# Reading a minibinder's interface with a methyltransferase DNA-binding domain

The starting design is a 66-residue minibinder that rests its second and third helices on a mostly helical face of its target, the methylated-DNA-[protein]-cysteine S-methyltransferase DNA binding domain-containing protein of Tuwongella immobilis. All structures and binding effects described here come from computation rather than experiment.

Target sequence: MFRVRNDGESNYDRIKRDVLAIVRDIPAGKVTTYAAIGAALDVMPRHVAYLLAMLTDLEQDDLPWYRVVGLAGKLSTTNPIRAGKQRAFLEAEGISFRGKWQIDAFDLVFFPIAPAAE

Starting design: QNKEEFLKSLKRIKEKYEEYGLSDKSFLERAEKLKKRWEKTEEEGDIEMLKGLLRDLEKELKRKIQ

Backbone model:
């Protein structure tokens, strides 16, 4: 609860910090889901998606945002240019696709997210 | 919740961005996406998230015009 809390920090700021910390630690060649991150933090999966879609250019350069995908390894196609970038980054890390937006053998590359330490 | 004030702040951010001669498509696309999500939301939890995202967008603007 107060693991890394700043007393002046908003709930939004805390959630963003915790989401980005999880994303930073996803290994190359692995992916996780918005739902897995959300479950670990007790945050709605769509809020995780909102945060990652709204990252600044500096944050995108600093974090492997592209390693977070939808359930069963489906990429979001709401923004096709971003989806194309995400696929290209994942392919560069050795992830294969079946069709255009579906990660092949998703279970083999899935990185589970543990709940916050006790 | 005041839907008009959120949209006024977004409009001011976009106007100031253009006033300083900035034209980054990514920034403008994210601002438009935030506007559309705000116009569709009715959930209290979404409102707090969207207000946080608005503050982040404003901080980004301030860094670019410094």

Binder helix 2 lies against the target's Tyr50 and Met54. Helix 3 covers target Tyr12, His47 and Leu51, and forms salt bridges to target Lys16 and Arg46.

Substitutions are always in the binder. Each mutant is built from and compared with the current lead, the best design so far, which is initially the starting design.

## The surface around target Tyr12 and Met54

What happens with Arg37 to Phe, Gly52 to Leu and Leu53 to Trp? The result is a large predicted loss, and the mutant is dropped. Arg37 lay against target Tyr50, Gly52 grazed target Tyr12, and Leu53 sat among target Tyr12, Leu51 and Met54. No reliable binding pose emerges, so crowding of helix 3 is only a possible explanation.

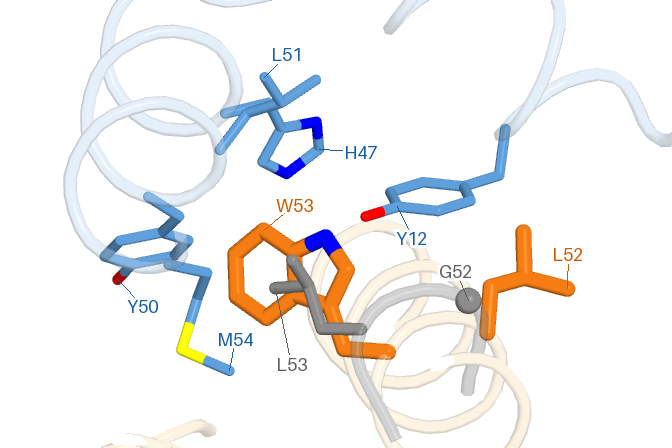
Leu53 to Trp and Gly52 to Leu near target Tyr12, Leu51 and Met54, with old side chains gray, new ones orange and target residues blue. In every panel, a dashed line is a polar contact in that particular model; only those that persist from model to model count as bonds in the text.

How do Asp24 to Tyr and Glu60 to His fare? The mutant is predicted to bind far more weakly and is discarded. Replacing loop residue Asp24 removes a negative charge near target Asp57, which might seem helpful, while Glu60 in helix 3 rested on target Thr56. The new placement is too uncertain to explain the loss.

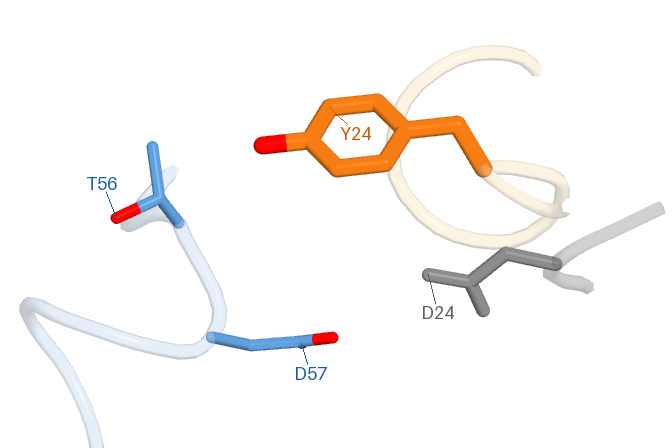
Asp24 to Tyr near target Thr56 and Asp57, with the mutant laid onto the earlier pose.

What about Asp46 to Tyr, Met49 to Val and Arg55 to Met, all in helix 3? The combination is computed to be strongly unfavorable, so the lead stands. Asp46 bonded to target Arg46 and His47, Met49 reached target Tyr12, His47 and Leu51, and Arg55 was marginal. Losing both a charge pair and a long nonpolar side chain could be responsible, though no dependable pose shows it.

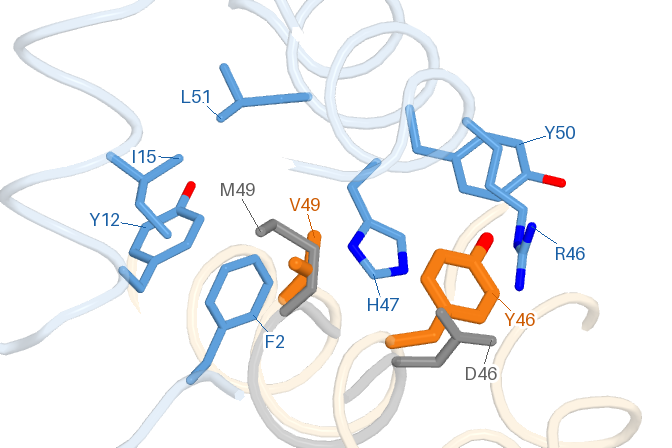
Met49 to Val and Asp46 to Tyr near target Tyr12, Arg46, His47 and Leu51.

What follows from Asp24 to Tyr, Arg30 to Met and Leu50 to Met? Predicted binding is much worse, and none is kept. Asp24 sat near target Asp57, Arg30 leaned on target Met54, and Leu50 met target Tyr50. Methionine can pack on such groups, but this mutant cannot be placed with confidence and the cause stays open.

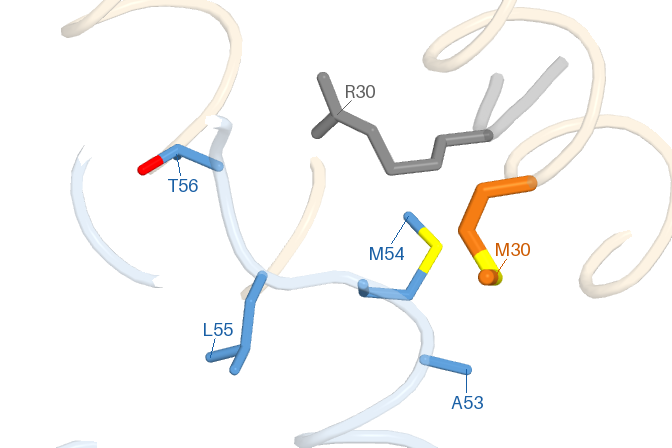
Arg30 to Met near target Met54 and Leu55, with the mutant laid onto the earlier pose.

How does the binder respond to Arg30 to Lys, Leu50 to Tyr and Asp56 to Asn? It is predicted to bind more weakly, leaving the lead unchanged. Lys30 keeps the contact with target Met54 and adds a hydrogen bond to the backbone of target Leu55, and the new tyrosine still meets target Tyr50. Neutral Asn56, however, loses aspartate's salt bridge to target Lys16 and hydrogen bond to target Tyr12, a plausible cost.

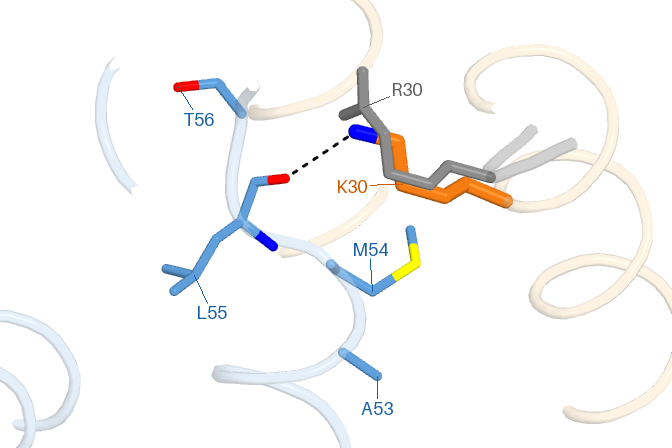
Arg30 to Lys beside target Met54 and Leu55.

## Helix 2 and the neighboring face of helix 3

What comes of Lys33 to Glu, Arg37 to Phe and Gly45 to Glu? They bring a predicted gain, and this mutant becomes the current lead. Lys33 hardly reached the target, whereas Glu33 forms a salt bridge with target Arg82. Phe37 extends arginine's contact with target Tyr50 to Ala53 and Met54, and Glu45 touches target Met44. Charge pairing and broader nonpolar packing may both help. Phe37 also appeared in the first mutant, which suggests that its companions caused that loss.

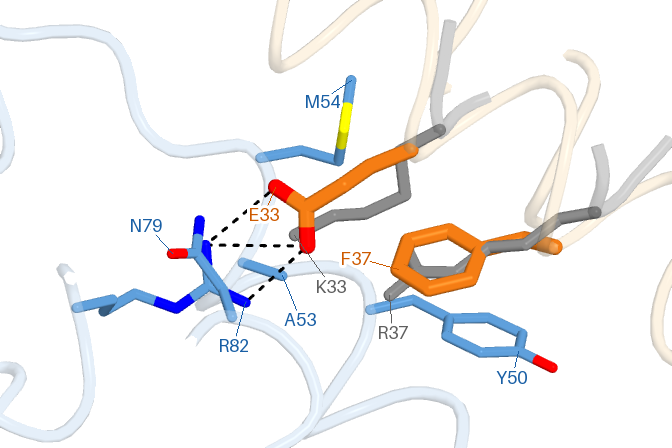
Arg37 to Phe and Lys33 to Glu near target Tyr50, Ala53, Met54 and Arg82.

What do Arg30 to Leu, Leu34 to Thr and Leu53 to Ile do? The mutant is predicted to bind far worse and is set aside. All three original residues touched target Met54. Threonine and isoleucine branch close to the backbone and may fit these helical sites poorly, but there is no trustworthy pose to confirm it.

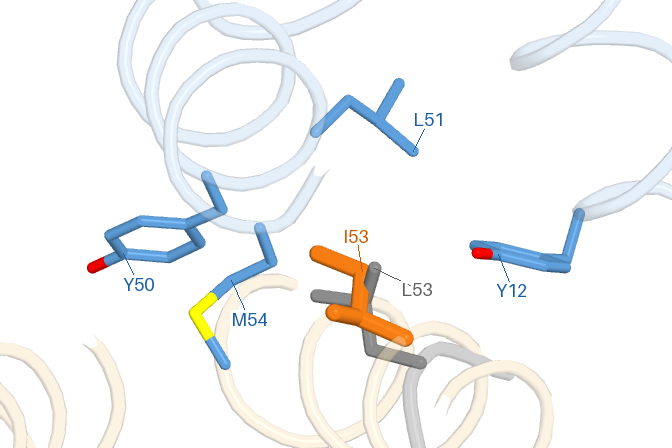
Leu53 to Ile near target Tyr12, Tyr50, Leu51 and Met54.

Where do Leu53 to Phe and Asp56 to Asn leave the design? With a large predicted loss, so neither is adopted. Phe53 touches the same target residues as leucine: Tyr12, Tyr50, Leu51 and Met54. Asn56 keeps its hydrogen bond to target Tyr12 but loses the salt bridge to target Lys16. The missing charge, the bulkier ring or both could be responsible.

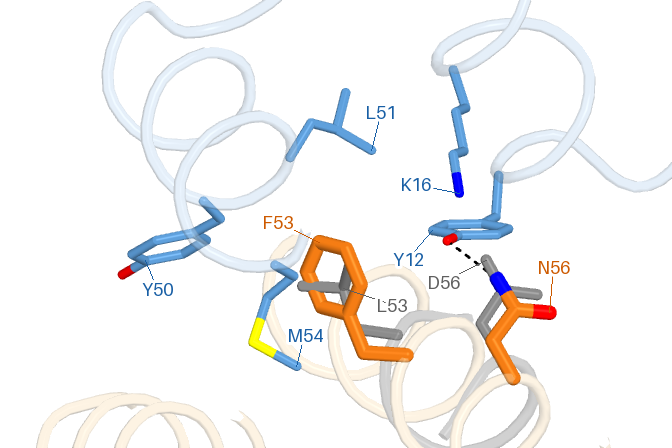
Leu53 to Phe and Asp56 to Asn near target Tyr12, Lys16 and Met54.

What is the effect of Leu22 to Gly and Arg30 to Lys? This mutant is predicted to bind more tightly and takes over as the current lead. Loop position 22 makes no lasting target contact either way. Lys30 again adds a hydrogen bond to the backbone of target Leu55, while binder Glu60 and Arg63 gain bonds to target Asp57. These links may explain the gain, although glycine could contribute by relaxing the loop.

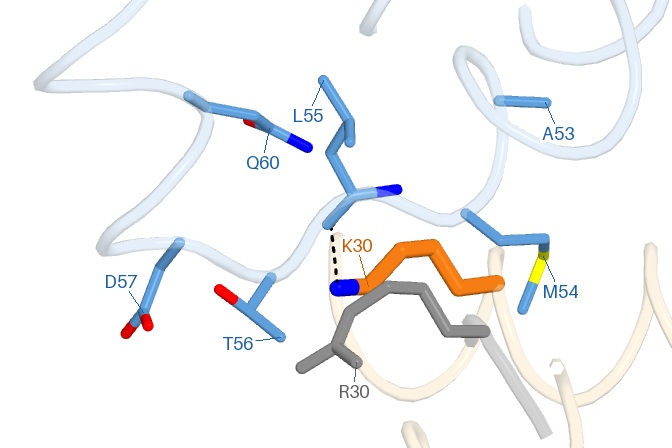
Arg30 to Lys near target Met54, Leu55 and Asp57.

How do Leu53 to Ala and Leu57 to Lys turn out? The pair is computed to be unfavorable and is not kept. Of leucine's broad contact at position 53, alanine retains only target Met54. Lys57 loses Leu57's slight touch on that residue, and binder Glu60 loses its bond to the backbone of target Asp57. Either thinner packing or a charge beside a nonpolar patch might be to blame.

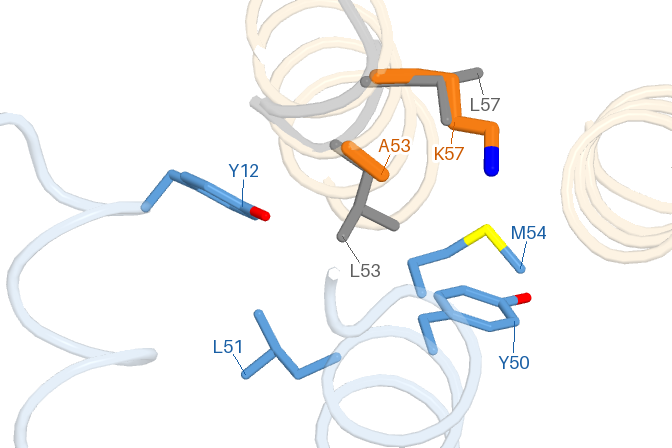
Leu53 to Ala and Leu57 to Lys near target Tyr12, Leu51 and Met54.

What about Lys25 to Tyr, Glu33 to Gln and Leu34 to Asn in helix 2? Predicted binding is worse, so the current lead stays. Position 25 still touches target Ile81, and position 34 target Met54. Gln33 gives up the salt bridge to target Arg82 and hydrogen bonds to target Thr78 and Asn79. Since glutamine resembles glutamate in shape, charge may matter here, though polar Asn34 could also hurt.

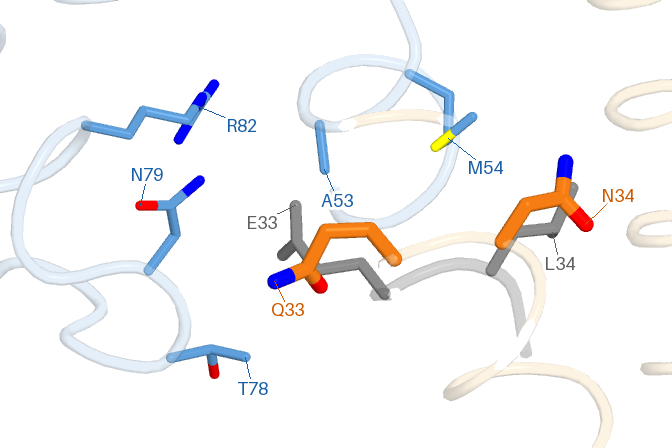
Glu33 to Gln and Leu34 to Asn near target Met54, Thr78, Asn79 and Arg82.

How does a mutant with Glu33 to Tyr, Leu34 to Arg and Glu45 to Arg compare? It is predicted to bind much more weakly and is dropped. Tyr33 rests on target Met54 and Thr78, and Arg34 adds a hydrogen bond to the backbone of target Met54. But the glutamates' salt bridges to target Arg82 and Arg46 disappear, and the new contacts apparently do not compensate.

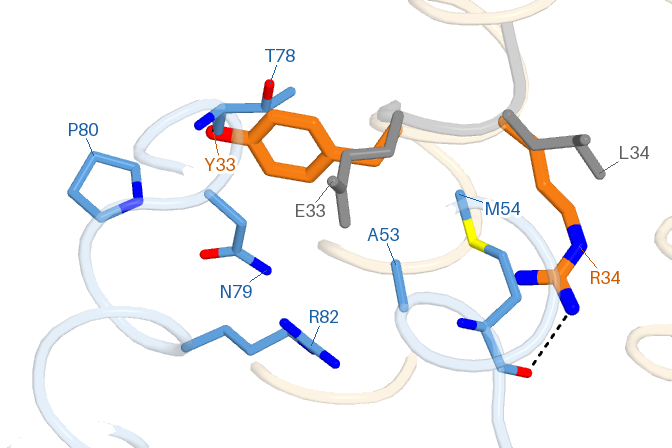
Glu33 to Tyr and Leu34 to Arg near target Met54, Thr78 and Arg82.

What results from Lys30 to Ser, Phe37 to Tyr and Met49 to Tyr? The set is computed to be very unfavorable, and the lead is retained. Short Ser30 loses the bond to the backbone of target Leu55, and Tyr37 keeps only target Tyr50. Tyr49 gains target Tyr50 and a bond to the backbone of target His47, but leaves target Ile15 and Leu51. Flexible methionine may suit that nonpolar site better than a rigid ring.

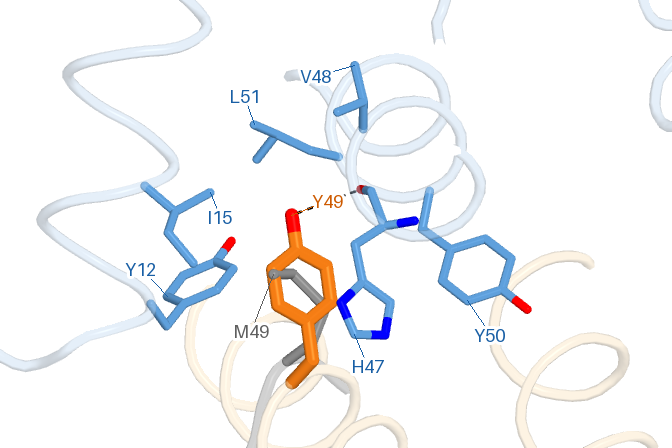
Met49 to Tyr among target Tyr12, Ile15, His47 and Leu51.

What happens with Trp38 to Met, Lys40 to Glu and Leu53 to Ala? The mutant is predicted to bind better and becomes the current lead. Positions 38 and 40 have no stable target contact before or after, and Ala53 again touches only target Met54. Elsewhere, binder Ser26 gains a hydrogen bond to target Lys85 and Asp46 gains one to target Tyr50, while Glu45 loses its salt bridge. The binder may settle differently. Because Ala53 also featured in a predicted loss, its effect cannot be separated from its partners'.

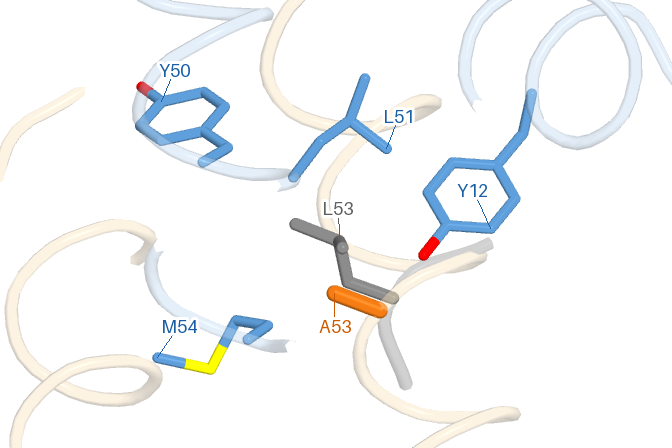
Leu53 to Ala near target Tyr12, Tyr50, Leu51 and Met54.

## The flanks at target Arg46 and Asp57

What do Glu33 to Leu and Asp46 to Leu bring? A large predicted loss, and both are discarded. Leu33 touches only target Asn79, and Leu46 lies against target His47 and Tyr50. Leucine cannot reproduce the acids' hydrogen bonds or their salt bridges to target Arg82 and Arg46. Binder Glu43 picks up target Arg46, seemingly without making up the difference.

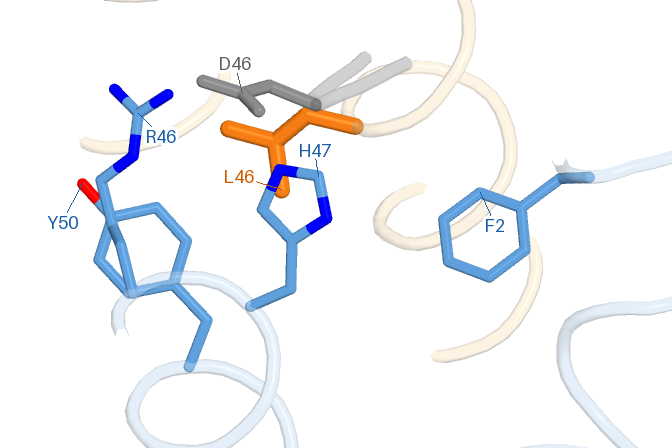
Asp46 to Leu near target Arg46, His47 and Tyr50.

How do Glu29 to Lys, Phe37 to Tyr and Asp46 to Glu perform? The mutant is predicted to bind worse and is not carried forward. Position 29 still touches target Asn79. The longer Glu46 keeps its bonds to target Arg46 and His47 but loses the hydrogen bond to target Tyr50. Tyr37 once more misses target Ala53 and Met54, hinting that its hydroxyl is poorly accommodated.

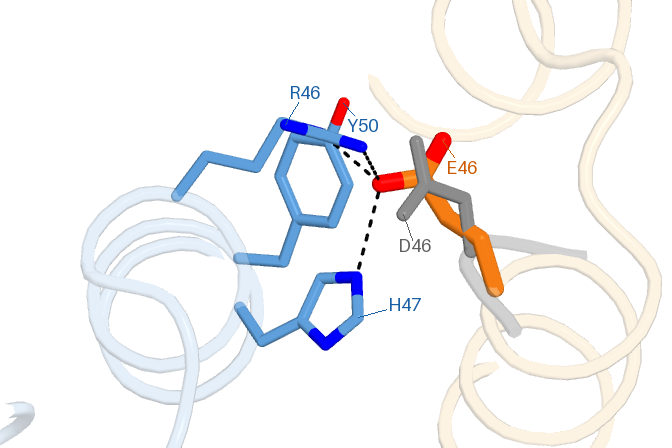
Asp46 to Glu near target Arg46, His47 and Tyr50.

What about Leu34 to Phe, Glu45 to Phe and Leu50 to Phe? These are computed to be strongly unfavorable, so the lead holds. Phe34 stays on target Met54, but Phe45 loses a faint contact with target His47. Phe50 loses leucine's contact with target Tyr50, as does binder Asp46. The rings may disturb how the helices sit.

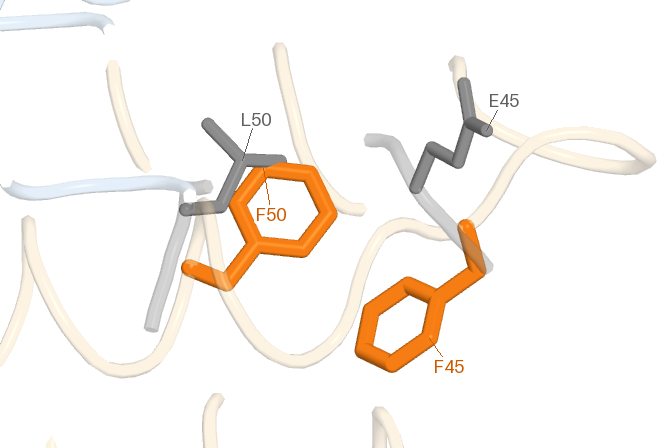
Glu45 to Phe and Leu50 to Phe, with the old binder laid onto the new pose and no target residue near enough to draw.

What follows from Leu34 to Phe, Glu45 to Asp and Glu60 to Trp? Predicted binding is far weaker, and the mutant is dropped. Phe34 remains on target Met54, and Asp45 touches target Phe2. Trp60 keeps target Thr56 but loses the bond to the backbone of target Asp57, and binder Arg63 loses its salt bridge to that residue. These polar links may outweigh the like-charge repulsion that Glu60 brings.

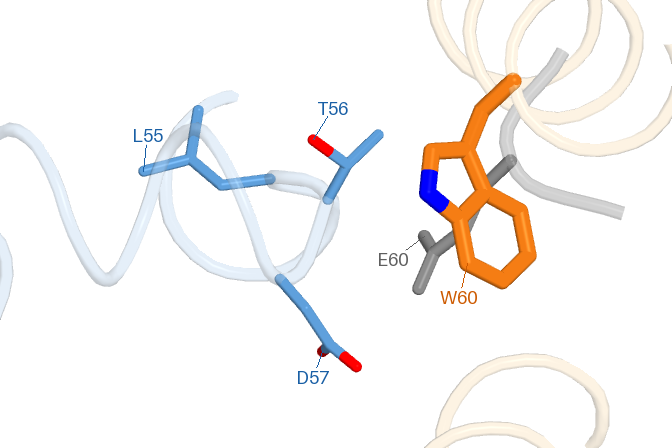
Glu60 to Trp beside target Thr56 and Asp57.

How do Phe37 to Leu, Glu43 to Val and Glu60 to Tyr fare? They give a large predicted loss, and the current lead remains. Leu37 reaches target Tyr50 but no longer Ala53 or Met54, while loop position 43 only brushes target Arg46 either way. With Tyr60, positions 60 and 63 again lose their bonds to target Asp57. Reduced packing and lost polar links probably both contribute.

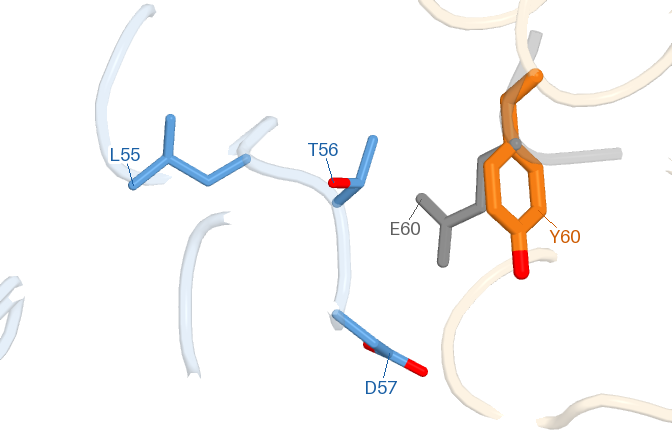
Glu60 to Tyr beside target Thr56 and Asp57.

## What the target asks of a binder

The best design is the lead formed by Trp38 to Met, Lys40 to Glu and Leu53 to Ala. It also carries Leu22 to Gly, Arg30 to Lys, Lys33 to Glu, Arg37 to Phe and Gly45 to Glu. It is predicted to bind far better than the starting design, with a confidently modelled interface.

Its sequence is: QNKEEFLKSLKRIKEKYEEYGGSDKSFLEKAEELKKFMEETEEEEDIEMLKGALRDLEKELKRKIQ

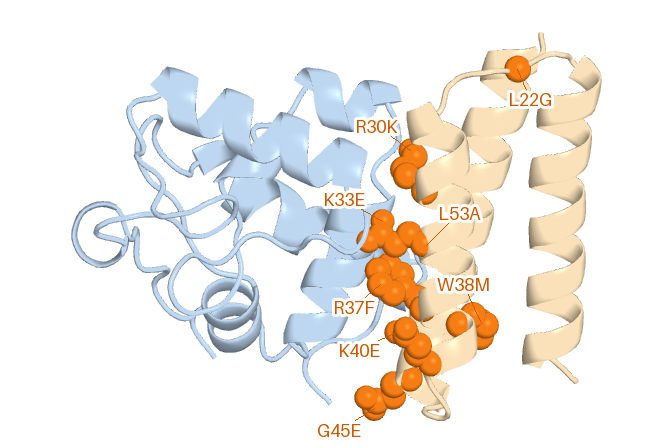
The final complex, with the target pale blue, the binder pale orange and side chains that differ from the start as orange spheres.

Every mutant combines substitutions, so preferences at single positions are inferences. At the center, the predictions favor nonpolar side chains: binder Phe37 across target Tyr50, Ala53 and Met54, Leu34 on target Met54, Leu50 on target Tyr50, and Met49 among target Tyr12, Ile15, His47 and Leu51. Position 53 accommodates leucine or alanine, depending on the other substitutions.

Around this center, they favor binder acids facing the target's basic residues: Glu33 with target Arg82, Asp46 with target Arg46, and Asp56 with target Lys16. Binder Lys30 and Glu60 hydrogen-bond to the target's backbone, Arg63 and Lys64 pair with target Asp57, and Ser26 reaches target Lys85.

The predictions argue against neutralizing those three acids, replacing Phe37 with tyrosine or leucine, and placing aromatic rings at binder positions 34, 49, 50, 53 or 60.